# Engineering an antibody Fv against homoserine dehydrogenase

The target is homoserine dehydrogenase from Nocardiaceae.

Target sequence: MEQSFRSPSLHASRFVILVAQFVDRRISADHFSAQFRELERSDSGYLDREISGIVRKLSVDVGAYRGDVNLLGVDYIDAEQLWRASGEAFRDLLTLQSQLLGREAG

Starting Fv, with each chain numbered sequentially: VH: QITLKESGPTLVKPTQTLTLTCTFSGFSSSEGYQVVSWIRQPPGKALEWLASINYYDKKLYNPSLKSRLTVTKDTSKNQVVLTMTNMDPVDTATYYCARKVGPGSEYWGQGTLVTVSS VL: DIQMTQSPSSLSTSVGDRVTITCRASQDVYNRLAWYQQKPGKAPKLLIYDADSLRSGVASRFSGSGSGTDFTFTISSLQPEDVATYFCQQHSSDTKTFGQGTKLEIK

The two are predicted to dock like this:
């Protein structure tokens, strides 16, 4: 499906779906972080500015995620911390999508 | 223009307590994972890590100095504060703060020279 | 504490030469090793993180390799602006330790 080049809302939906899968614990933190980076690489800059801000904030946490819990110190985060950060991002994305739909309907 | 600035006294007498403040600007108010560290460097010598504090308020200290160090943060002021007790002339060094916003994104202040002398 | 030993302590070589600096840890630090550049009177600058990952905006002539206890920092072709002191740093556990530094000069 090539909709990512033709619909900014579709770009946002892919991130929301991926984050939802992780928040629902349907995928591992390792799987989530890999897929998140792949979506970032494929992003052509069509994300709404507010959505892009939420994604960039979560991207910092994804970049700090490491699977080896013995090597975290203060510099890295584990799967549970990434899960909590993703939960916050998910709530923010849903709130923003509701606001954007309201603006478009009006 | 992300900047960090160390502030505090430049001259301290032996046994006194040093308090240094690191103030950040130019960073997004959207908070993600971050780490602030304090590092010192005696003149002509190696860098020595002192303490770190992260976004989740986890704190780590150099074990050889732990009894003398306290690091705290005030997110409303964009500040991190280092306190080091019982200063000695061997503690004379340039003190740096550094802020890491991910593994490859790290910014340092210019440093402040603190001299410990009678 | 984890000790970090750099070799050599100083190095003088020519523009265009390949520069190699090594860092040895007293115990396994996995890939949690960084390389910093420091010019006189300036704060250190991060060049390499996670042993071999180049920081964005750092020239491609800089590279790092190794894992565990033995690490290598390389400048493929020395440039005049590379004159500086270079430090390794481990952050594999609840501590951070810098090496003693390597002073790099041009002949």
């Amino acid at each position: 499906m090539e909709q990512s080049f033709r619909s900014p809302s579709l770009h946002a939906s892919r991130f929301v779906i991926l984050v939802a899968q992780f928040v629902d614990r349907r995928i591992s933190a390792d799987h989530f972080s890999a897929q998140f980076r792949e979506l970032e690489r494929s992003d052509s800059g069509y994300l709404d500015r507010e959505i892009s801000g939420i994604v960039r904030k979560l991207s910092v946490d994804v970049g700090a995620y490491r699977g080896d819990v013995n090597l975290l110190g203060v510099d890295y985060i584990d799967a549970e911390q990434l899960w909590r950060a993703s939960g916050e991002a998910f709530r923010d994305l849903l709130t923003l999508q509701s606001q954007l739909l309201g603006r478009e309907a009006g | 223009q992300i900047t960090l600035k160390e502030s505090g006294p430049t001259l301290v007498k032996p046994t006194q307590t040093l308090t240094l403040t690191c103030t950040f600007s130019g960073f997004s108010s959207s908070e993600g994972y971050q780490v602030v560290s304090w590092i010192r460097q005696p003149p002509g010598k190696a860098l020595e890590w002192l303490a770190s504090i992260n976004y989740y308020d986890k704190k780590l200290y150099n074990p050889s100095l732990k009894s003398r160090l306290t690091v705290t943060k005030d997110t409303s002021k964009n500040q991190v504060v280092l306190t080091m007790t019982n200063m000695d002339p061997v503690d004379t060094a340039t003190y740096y703060c550094a802020r890491k916003v991910g593994p490859g994104s790290e910014y340092w202040g210019q440093g402040t020279l603190v001299t410990v002398s009678s | 504490d984890i000790q970090m030993t750099q070799s050599p302590s100083s190095l003088s070589t020519s523009v265009g030469d390949r520069v190699t600096i090594t860092c040895r840890a007293s115990q396994d630090v996995y890939n949690r090793l960084a390389w910093y550049q420091q010019k006189p009177g300036k704060a250190p600058k991060l060049l390499i993180y996670d042993a071999d990952s180049l920081r964005s905006g750092v020239a491609s002539r800089f590279s790092g390799s190794g894992s565990g206890t033995d690490f290598t920092f390389t400048i493929s072709s020395l440039q005049p602006e590379d004159v500086a002191t270079y430090f390794c740093q481990q952050h594999s556990s609840d501590t951070k330790t810098f090496g003693q530094g390597t002073k790099l000069e041009i002949k």

All structures and changes in binding described here come from computation, not measurement.

## 1. Light K96Y

The replacement light K96Y leaves computed binding about where it was. In CDR-L3, the lysine forms a salt bridge with target D75. Tyrosine instead hydrogen-bonds to D75 and rests against target V74 and D75, while light H91 loses its hydrogen bond to target Y76. Gains and losses appear to cancel, and the starting design remains the current lead.

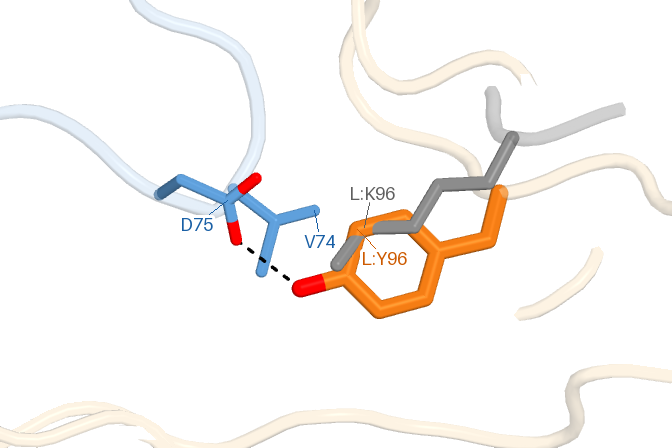
Light K96Y beside target V74 and D75, with the old side chain in gray, the new one in orange and target residues in blue. Each close-up shows one of several predicted models, with close polar atoms joined by dashes; the text follows the consensus of the predictions, so the two can differ.

## 2. Heavy E31A

With heavy E31A, the Fv is about as likely to bind, by the model. This CDR-H1 glutamate only grazes target K57, and alanine makes similarly faint contact with target K57 and E88. Light R32 loses its contacts with target L71 at no evident net cost. The replacement is not kept.

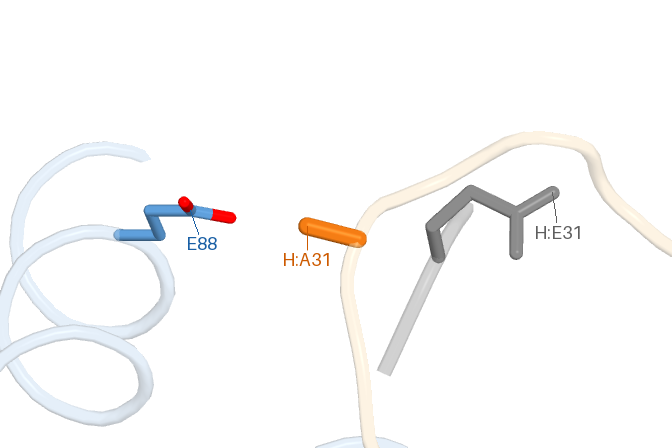
Heavy E31A near target E88, with the old binder superimposed on the new pose.

## 3. Light Y30S

Light Y30S is predicted neither to stabilize nor to destabilize the complex. The CDR-L1 tyrosine lies against target L71, which the much smaller serine scarcely reaches. That packing seems to contribute little, and the current lead is unchanged.

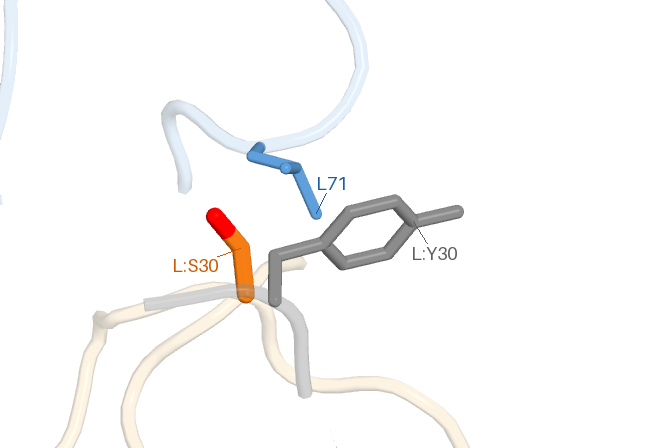
Light Y30S beside target L71.

## 4. Heavy L60I

Computed binding holds roughly steady with heavy L60I. Leucine in CDR-H2 covers target loop residues G73 and V74, whereas isoleucine, branched closer to the backbone, meets only V74. The backbone hydrogen bond from heavy Y33 to target D61 also disappears. These losses seem tolerable, but the variant is not adopted.

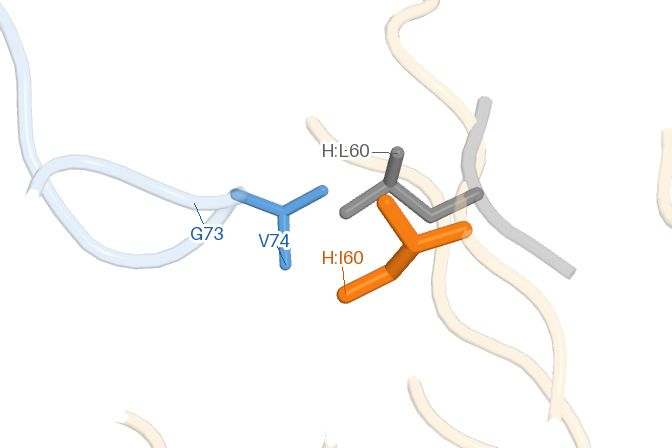
Heavy L60I beside target G73 and V74.

## 5. Light S92W

Light S92W is predicted to destabilize the complex severely. The CDR-L3 serine just brushes target N70 and L71. With tryptophan, the Fv cannot be placed reliably, so there are no new contacts to interpret. One possibility is that the large indole has no room beside this target loop. Serine stays.

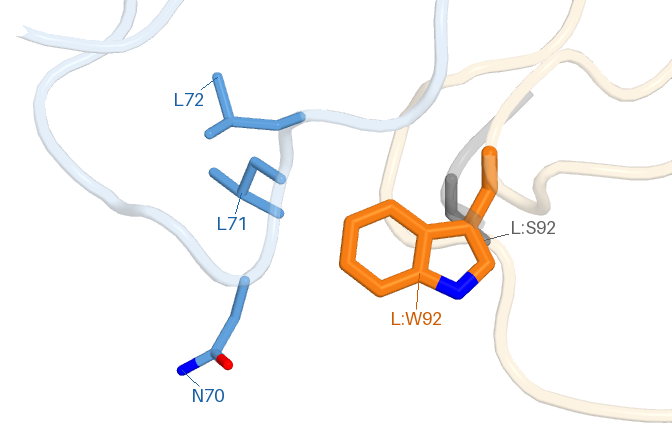
Light S92W with target N70, L71 and L72.

## 6. Heavy Y33F

Computed binding goes up with heavy Y33F, and this variant becomes the current lead. The CDR-H1 tyrosine sits where a target helix meets a loop, contacting target D61, A64, D75 and I77 and hydrogen-bonding to the backbone of target V74, D75 and Y76. Phenylalanine gives up those loop hydrogen bonds, keeps a backbone hydrogen bond to target D61, and nestles against target A64, D75, Y76 and I77.

A buried hydroxyl must shed its water, and its new hydrogen bonds do not always repay that cost. The result suggests that this site suits the aromatic ring better without its polar tip.

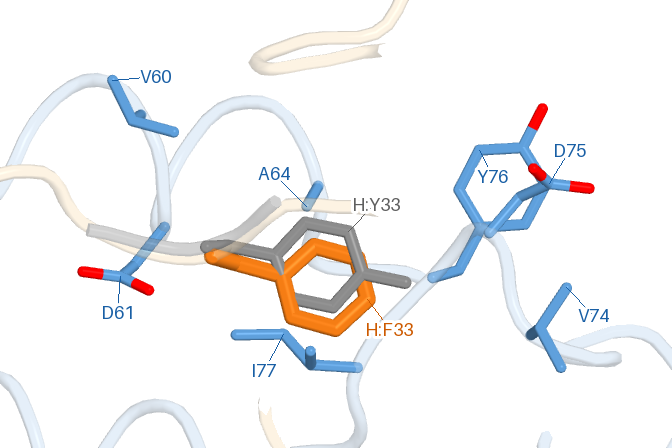
Heavy Y33F among target V60, D61, A64, V74, D75, Y76 and I77.

## 7. Heavy N54I

Heavy N54I makes the Fv far less likely to bind, by the model. The CDR-H2 asparagine lies against target V74 and hydrogen-bonds to its backbone. Isoleucine has no polar side-chain group to do this and hardly meets V74, and heavy K58 also loses its hold on target G73 and V74.

New contacts, from heavy F33 to target D61 and from heavy Y55 and Y56 to target A85, do not compensate. Asparagine probably helps seat CDR-H2 on the target loop, and it is retained.

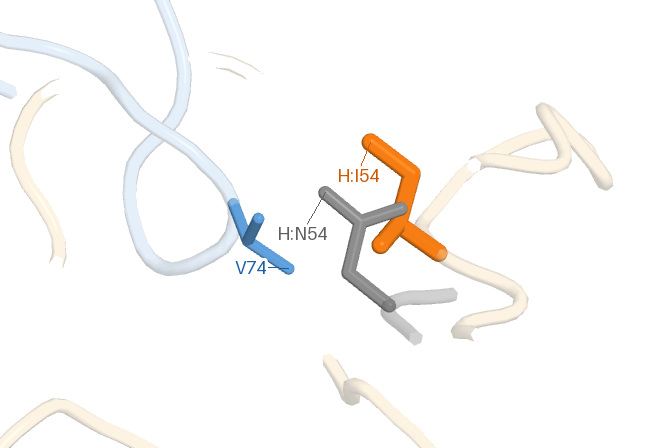
Heavy N54I beside target V74.

## 8. Heavy N54W

With heavy N54W, computed binding goes down sharply. The asparagine that bonds to the backbone of target V74 is again removed, and no trustworthy arrangement of the complex emerges. Together with the isoleucine result, this suggests a need for a compact polar side chain. The current lead stands.

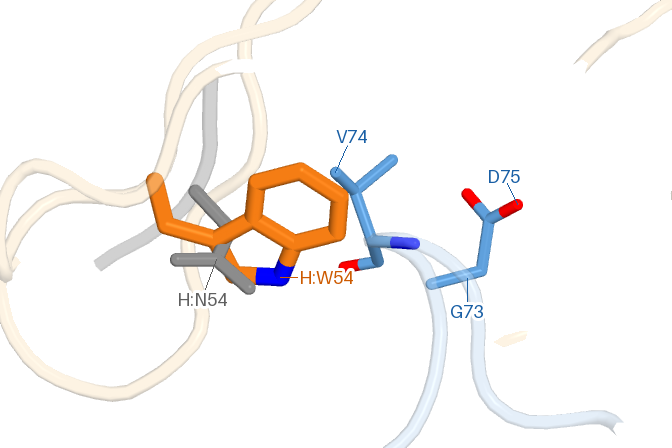
Heavy N54W overlaid on the earlier design's pose, with target G73, V74 and D75.

## 9. Heavy Y56F

Heavy Y56F has little effect on the predicted stability of the complex. In the current lead, this CDR-H2 tyrosine leans on Q81 in a target helix, and phenylalanine does the same. The hydroxyl appears dispensable, but removing it brings no advantage, so tyrosine stays.

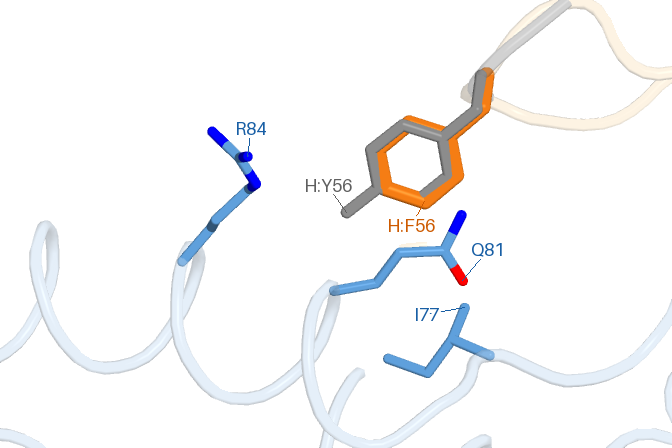
Heavy Y56F with target I77, Q81 and R84.

## 10. Heavy K59I

By the model, the heavy K59I variant is about as likely to bind as the current lead. Both lysine and isoleucine at this CDR-H2 position have only marginal contact with target V74, which may be why exchanging a charge for a hydrophobic group matters so little. The replacement is set aside.

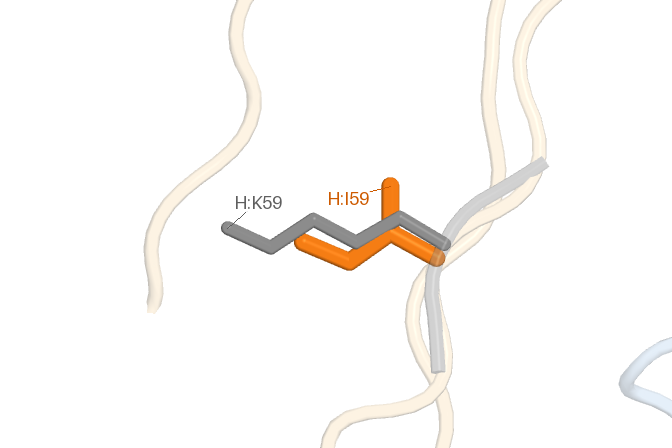
Heavy K59I, with no target residue near enough to be drawn.

## 11. Heavy F33I

Heavy F33I is predicted to destabilize the complex. Isoleucine keeps the backbone hydrogen bond to target D61 and still meets target Y76 and I77, but its other packing moves from target A64 and D75 to V60 and D61. Heavy Y56 also trades its contact with target Q81 for a hydrogen bond to target D61. A branched aliphatic chain probably fills the space between helix and loop less well than a flat ring. Phenylalanine is kept.

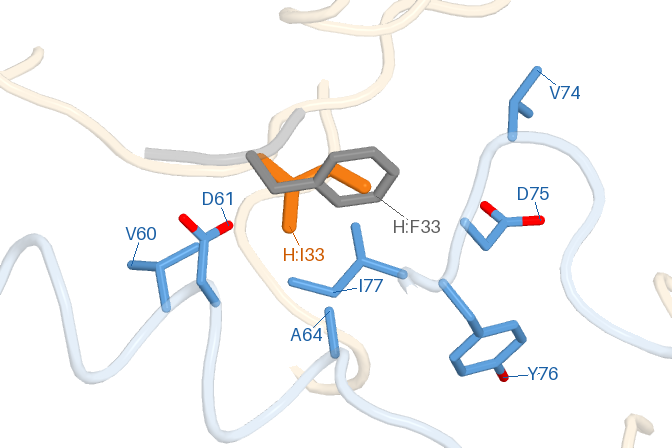
Heavy F33I among target V60, D61, A64, V74, D75, Y76 and I77.

## 12. Light R32Y

Computed binding goes down with light R32Y. The CDR-L1 arginine lies close to target R66, a pairing of like charges that looks unfavorable in isolation. Yet it also packs against target R66 and Y76 and hydrogen-bonds to the backbone of target L71. Tyrosine preserves only the Y76 contact.

The lost interactions seem to outweigh any relief from repulsion, perhaps because light D50 already offsets the charge of target R66 through a salt bridge. Arginine remains.

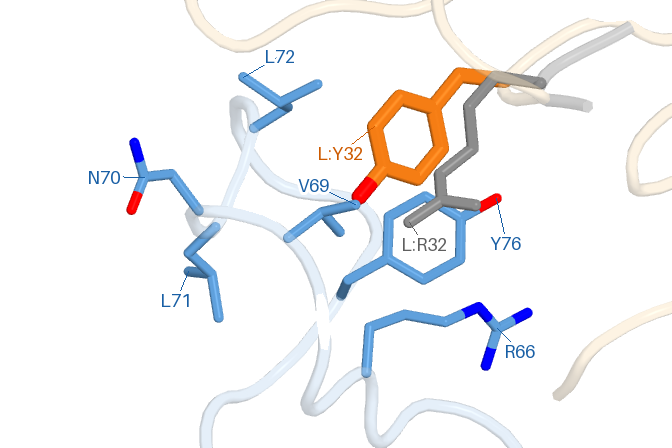
Light R32Y with target R66, L71, Y76 and neighboring loop residues.

## 13. Light Y30V

Light Y30V leaves predicted stability essentially unchanged. Valine maintains the hydrophobic contact that tyrosine makes with target L71. Since serine is also tolerated here, the position appears permissive. The current lead keeps its tyrosine.

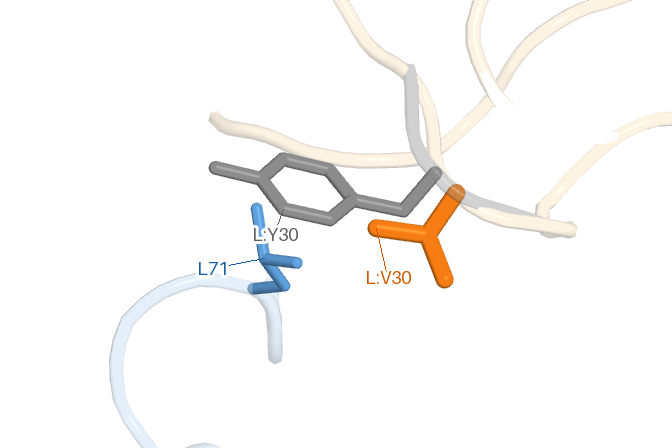
Light Y30V beside target L71.

## 14. Light S93P

Light S93P is predicted to stabilize the complex, and it joins heavy Y33F in the current lead. The CDR-L3 serine only skims target N70, G73 and V74, whereas proline settles against target L71. Elsewhere, heavy L60 loses contact with target G73.

Proline's nonpolar ring is a reasonable partner for leucine, and it also restricts the backbone. Better packing, a CDR loop held closer to its bound shape, or both could account for the gain.

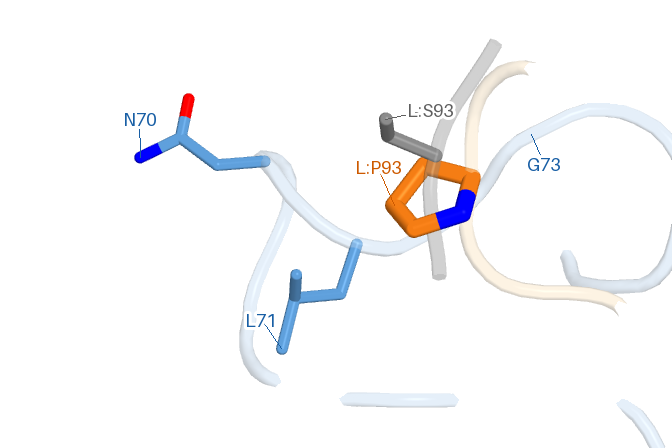
Light S93P with target N70, L71 and G73.

## 15. Heavy E31R

The heavy E31R variant is less likely to bind, by the model. Where glutamate only grazes target K57, arginine reaches target E88 and forms a salt bridge. However, the salt bridge between light D50 and target R66 is lost, as are the hydrogen bond from heavy K58 to the backbone of target G73 and the packing of heavy V101 against target V60.

Because alanine is tolerated here in the starting design, losing the glutamate is unlikely to be the cause. The new peripheral pairing may instead pull the Fv out of position. The variant is dropped.

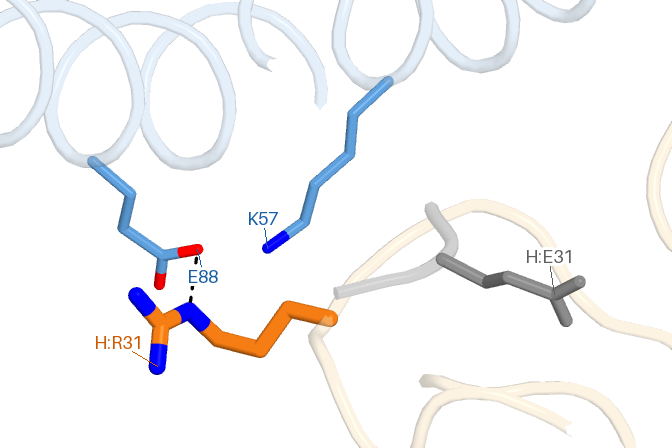
Heavy E31R with target K57 and E88, the old binder superimposed on the new pose.

## 16. Heavy F33V

Computed binding falls steeply with heavy F33V. Valine still touches target A64 and I77, but loses the packing against target D75 and Y76 and the backbone hydrogen bond to target D61. Heavy P103 gains contact with target A64, while heavy V101 leaves target V60 and heavy E31 comes near the like charge of target E88. Valine is presumably too small to span the site, and phenylalanine again stays.

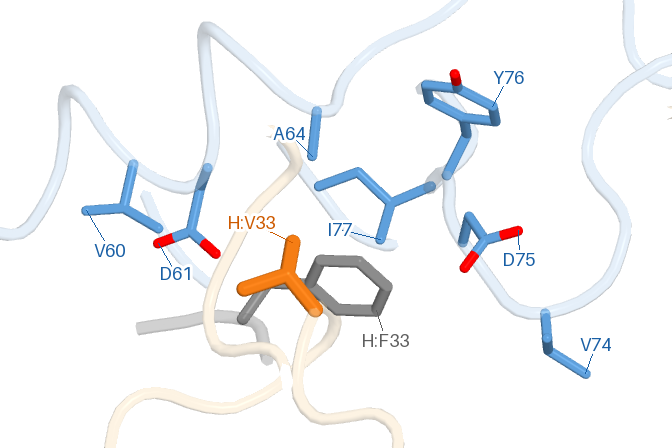
Heavy F33V among target V60, D61, A64, V74, D75, Y76 and I77.

## 17. Heavy S30D

Heavy S30D makes no appreciable difference to computed binding. The CDR-H1 serine has only glancing contact with target K57, while aspartate makes a backbone hydrogen bond to it. Such a bond at the rim may do little more than replace one to water. The replacement is not carried forward.

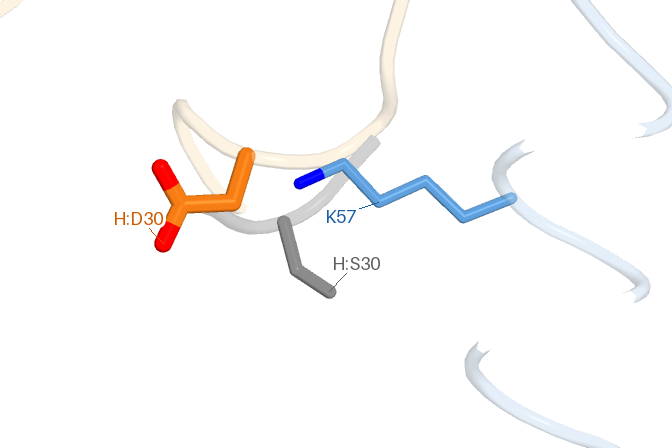
Heavy S30D beside target K57.

## The resulting design

The best design overall carries heavy Y33F/light S93P. By the model, it is far more likely to bind than the starting Fv, although its interface is predicted with only moderate confidence.

Final sequence: VH: QITLKESGPTLVKPTQTLTLTCTFSGFSSSEGFQVVSWIRQPPGKALEWLASINYYDKKLYNPSLKSRLTVTKDTSKNQVVLTMTNMDPVDTATYYCARKVGPGSEYWGQGTLVTVSS VL: DIQMTQSPSSLSTSVGDRVTITCRASQDVYNRLAWYQQKPGKAPKLLIYDADSLRSGVASRFSGSGSGTDFTFTISSLQPEDVATYFCQQHSPDTKTFGQGTKLEIK

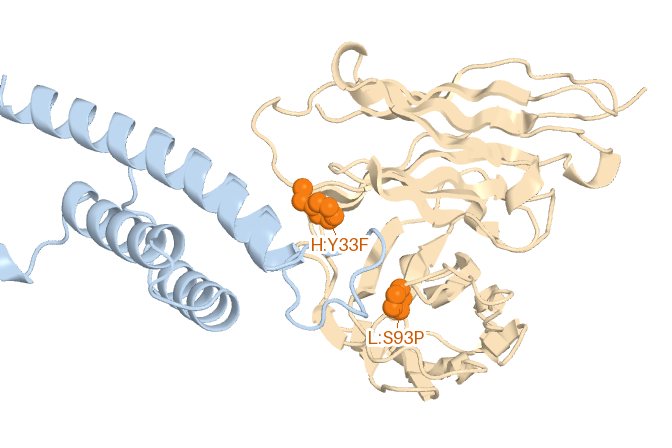
The whole final complex, with the target in pale blue, the binder in pale orange and the side chains changed by heavy Y33F/light S93P as orange spheres.

## What this target wants from a binder

The predictions favor a binder that grips the target loop from R66 to I77 together with the adjoining helix. At heavy 33, which spans the two, they prefer a nonpolar aromatic ring: phenylalanine does better than tyrosine or isoleucine, and far better than valine. At heavy 54 they favor a compact asparagine that bonds to the backbone of target V74. On the light chain, they favor proline at 93 against target L71, and arginine at 32, which reaches both the L71 backbone and target Y76.

Salt bridges complete the modelled interface, joining heavy K100 and light K96 to target D75, and light D50 to target R66. Of these positions only light 96 is varied, and a hydrogen-bonding tyrosine serves about equally well. Light 30 and heavy 30, 56, 59 and 60 accept the replacements tried without predicted benefit.

The predictions argue against tryptophan at light 92, hydrophobic side chains at heavy 54, smaller aliphatic ones at heavy 33 and tyrosine at light 32. They also disfavor arginine at heavy 31, where a new salt bridge at the edge comes with the loss of established contacts across the interface.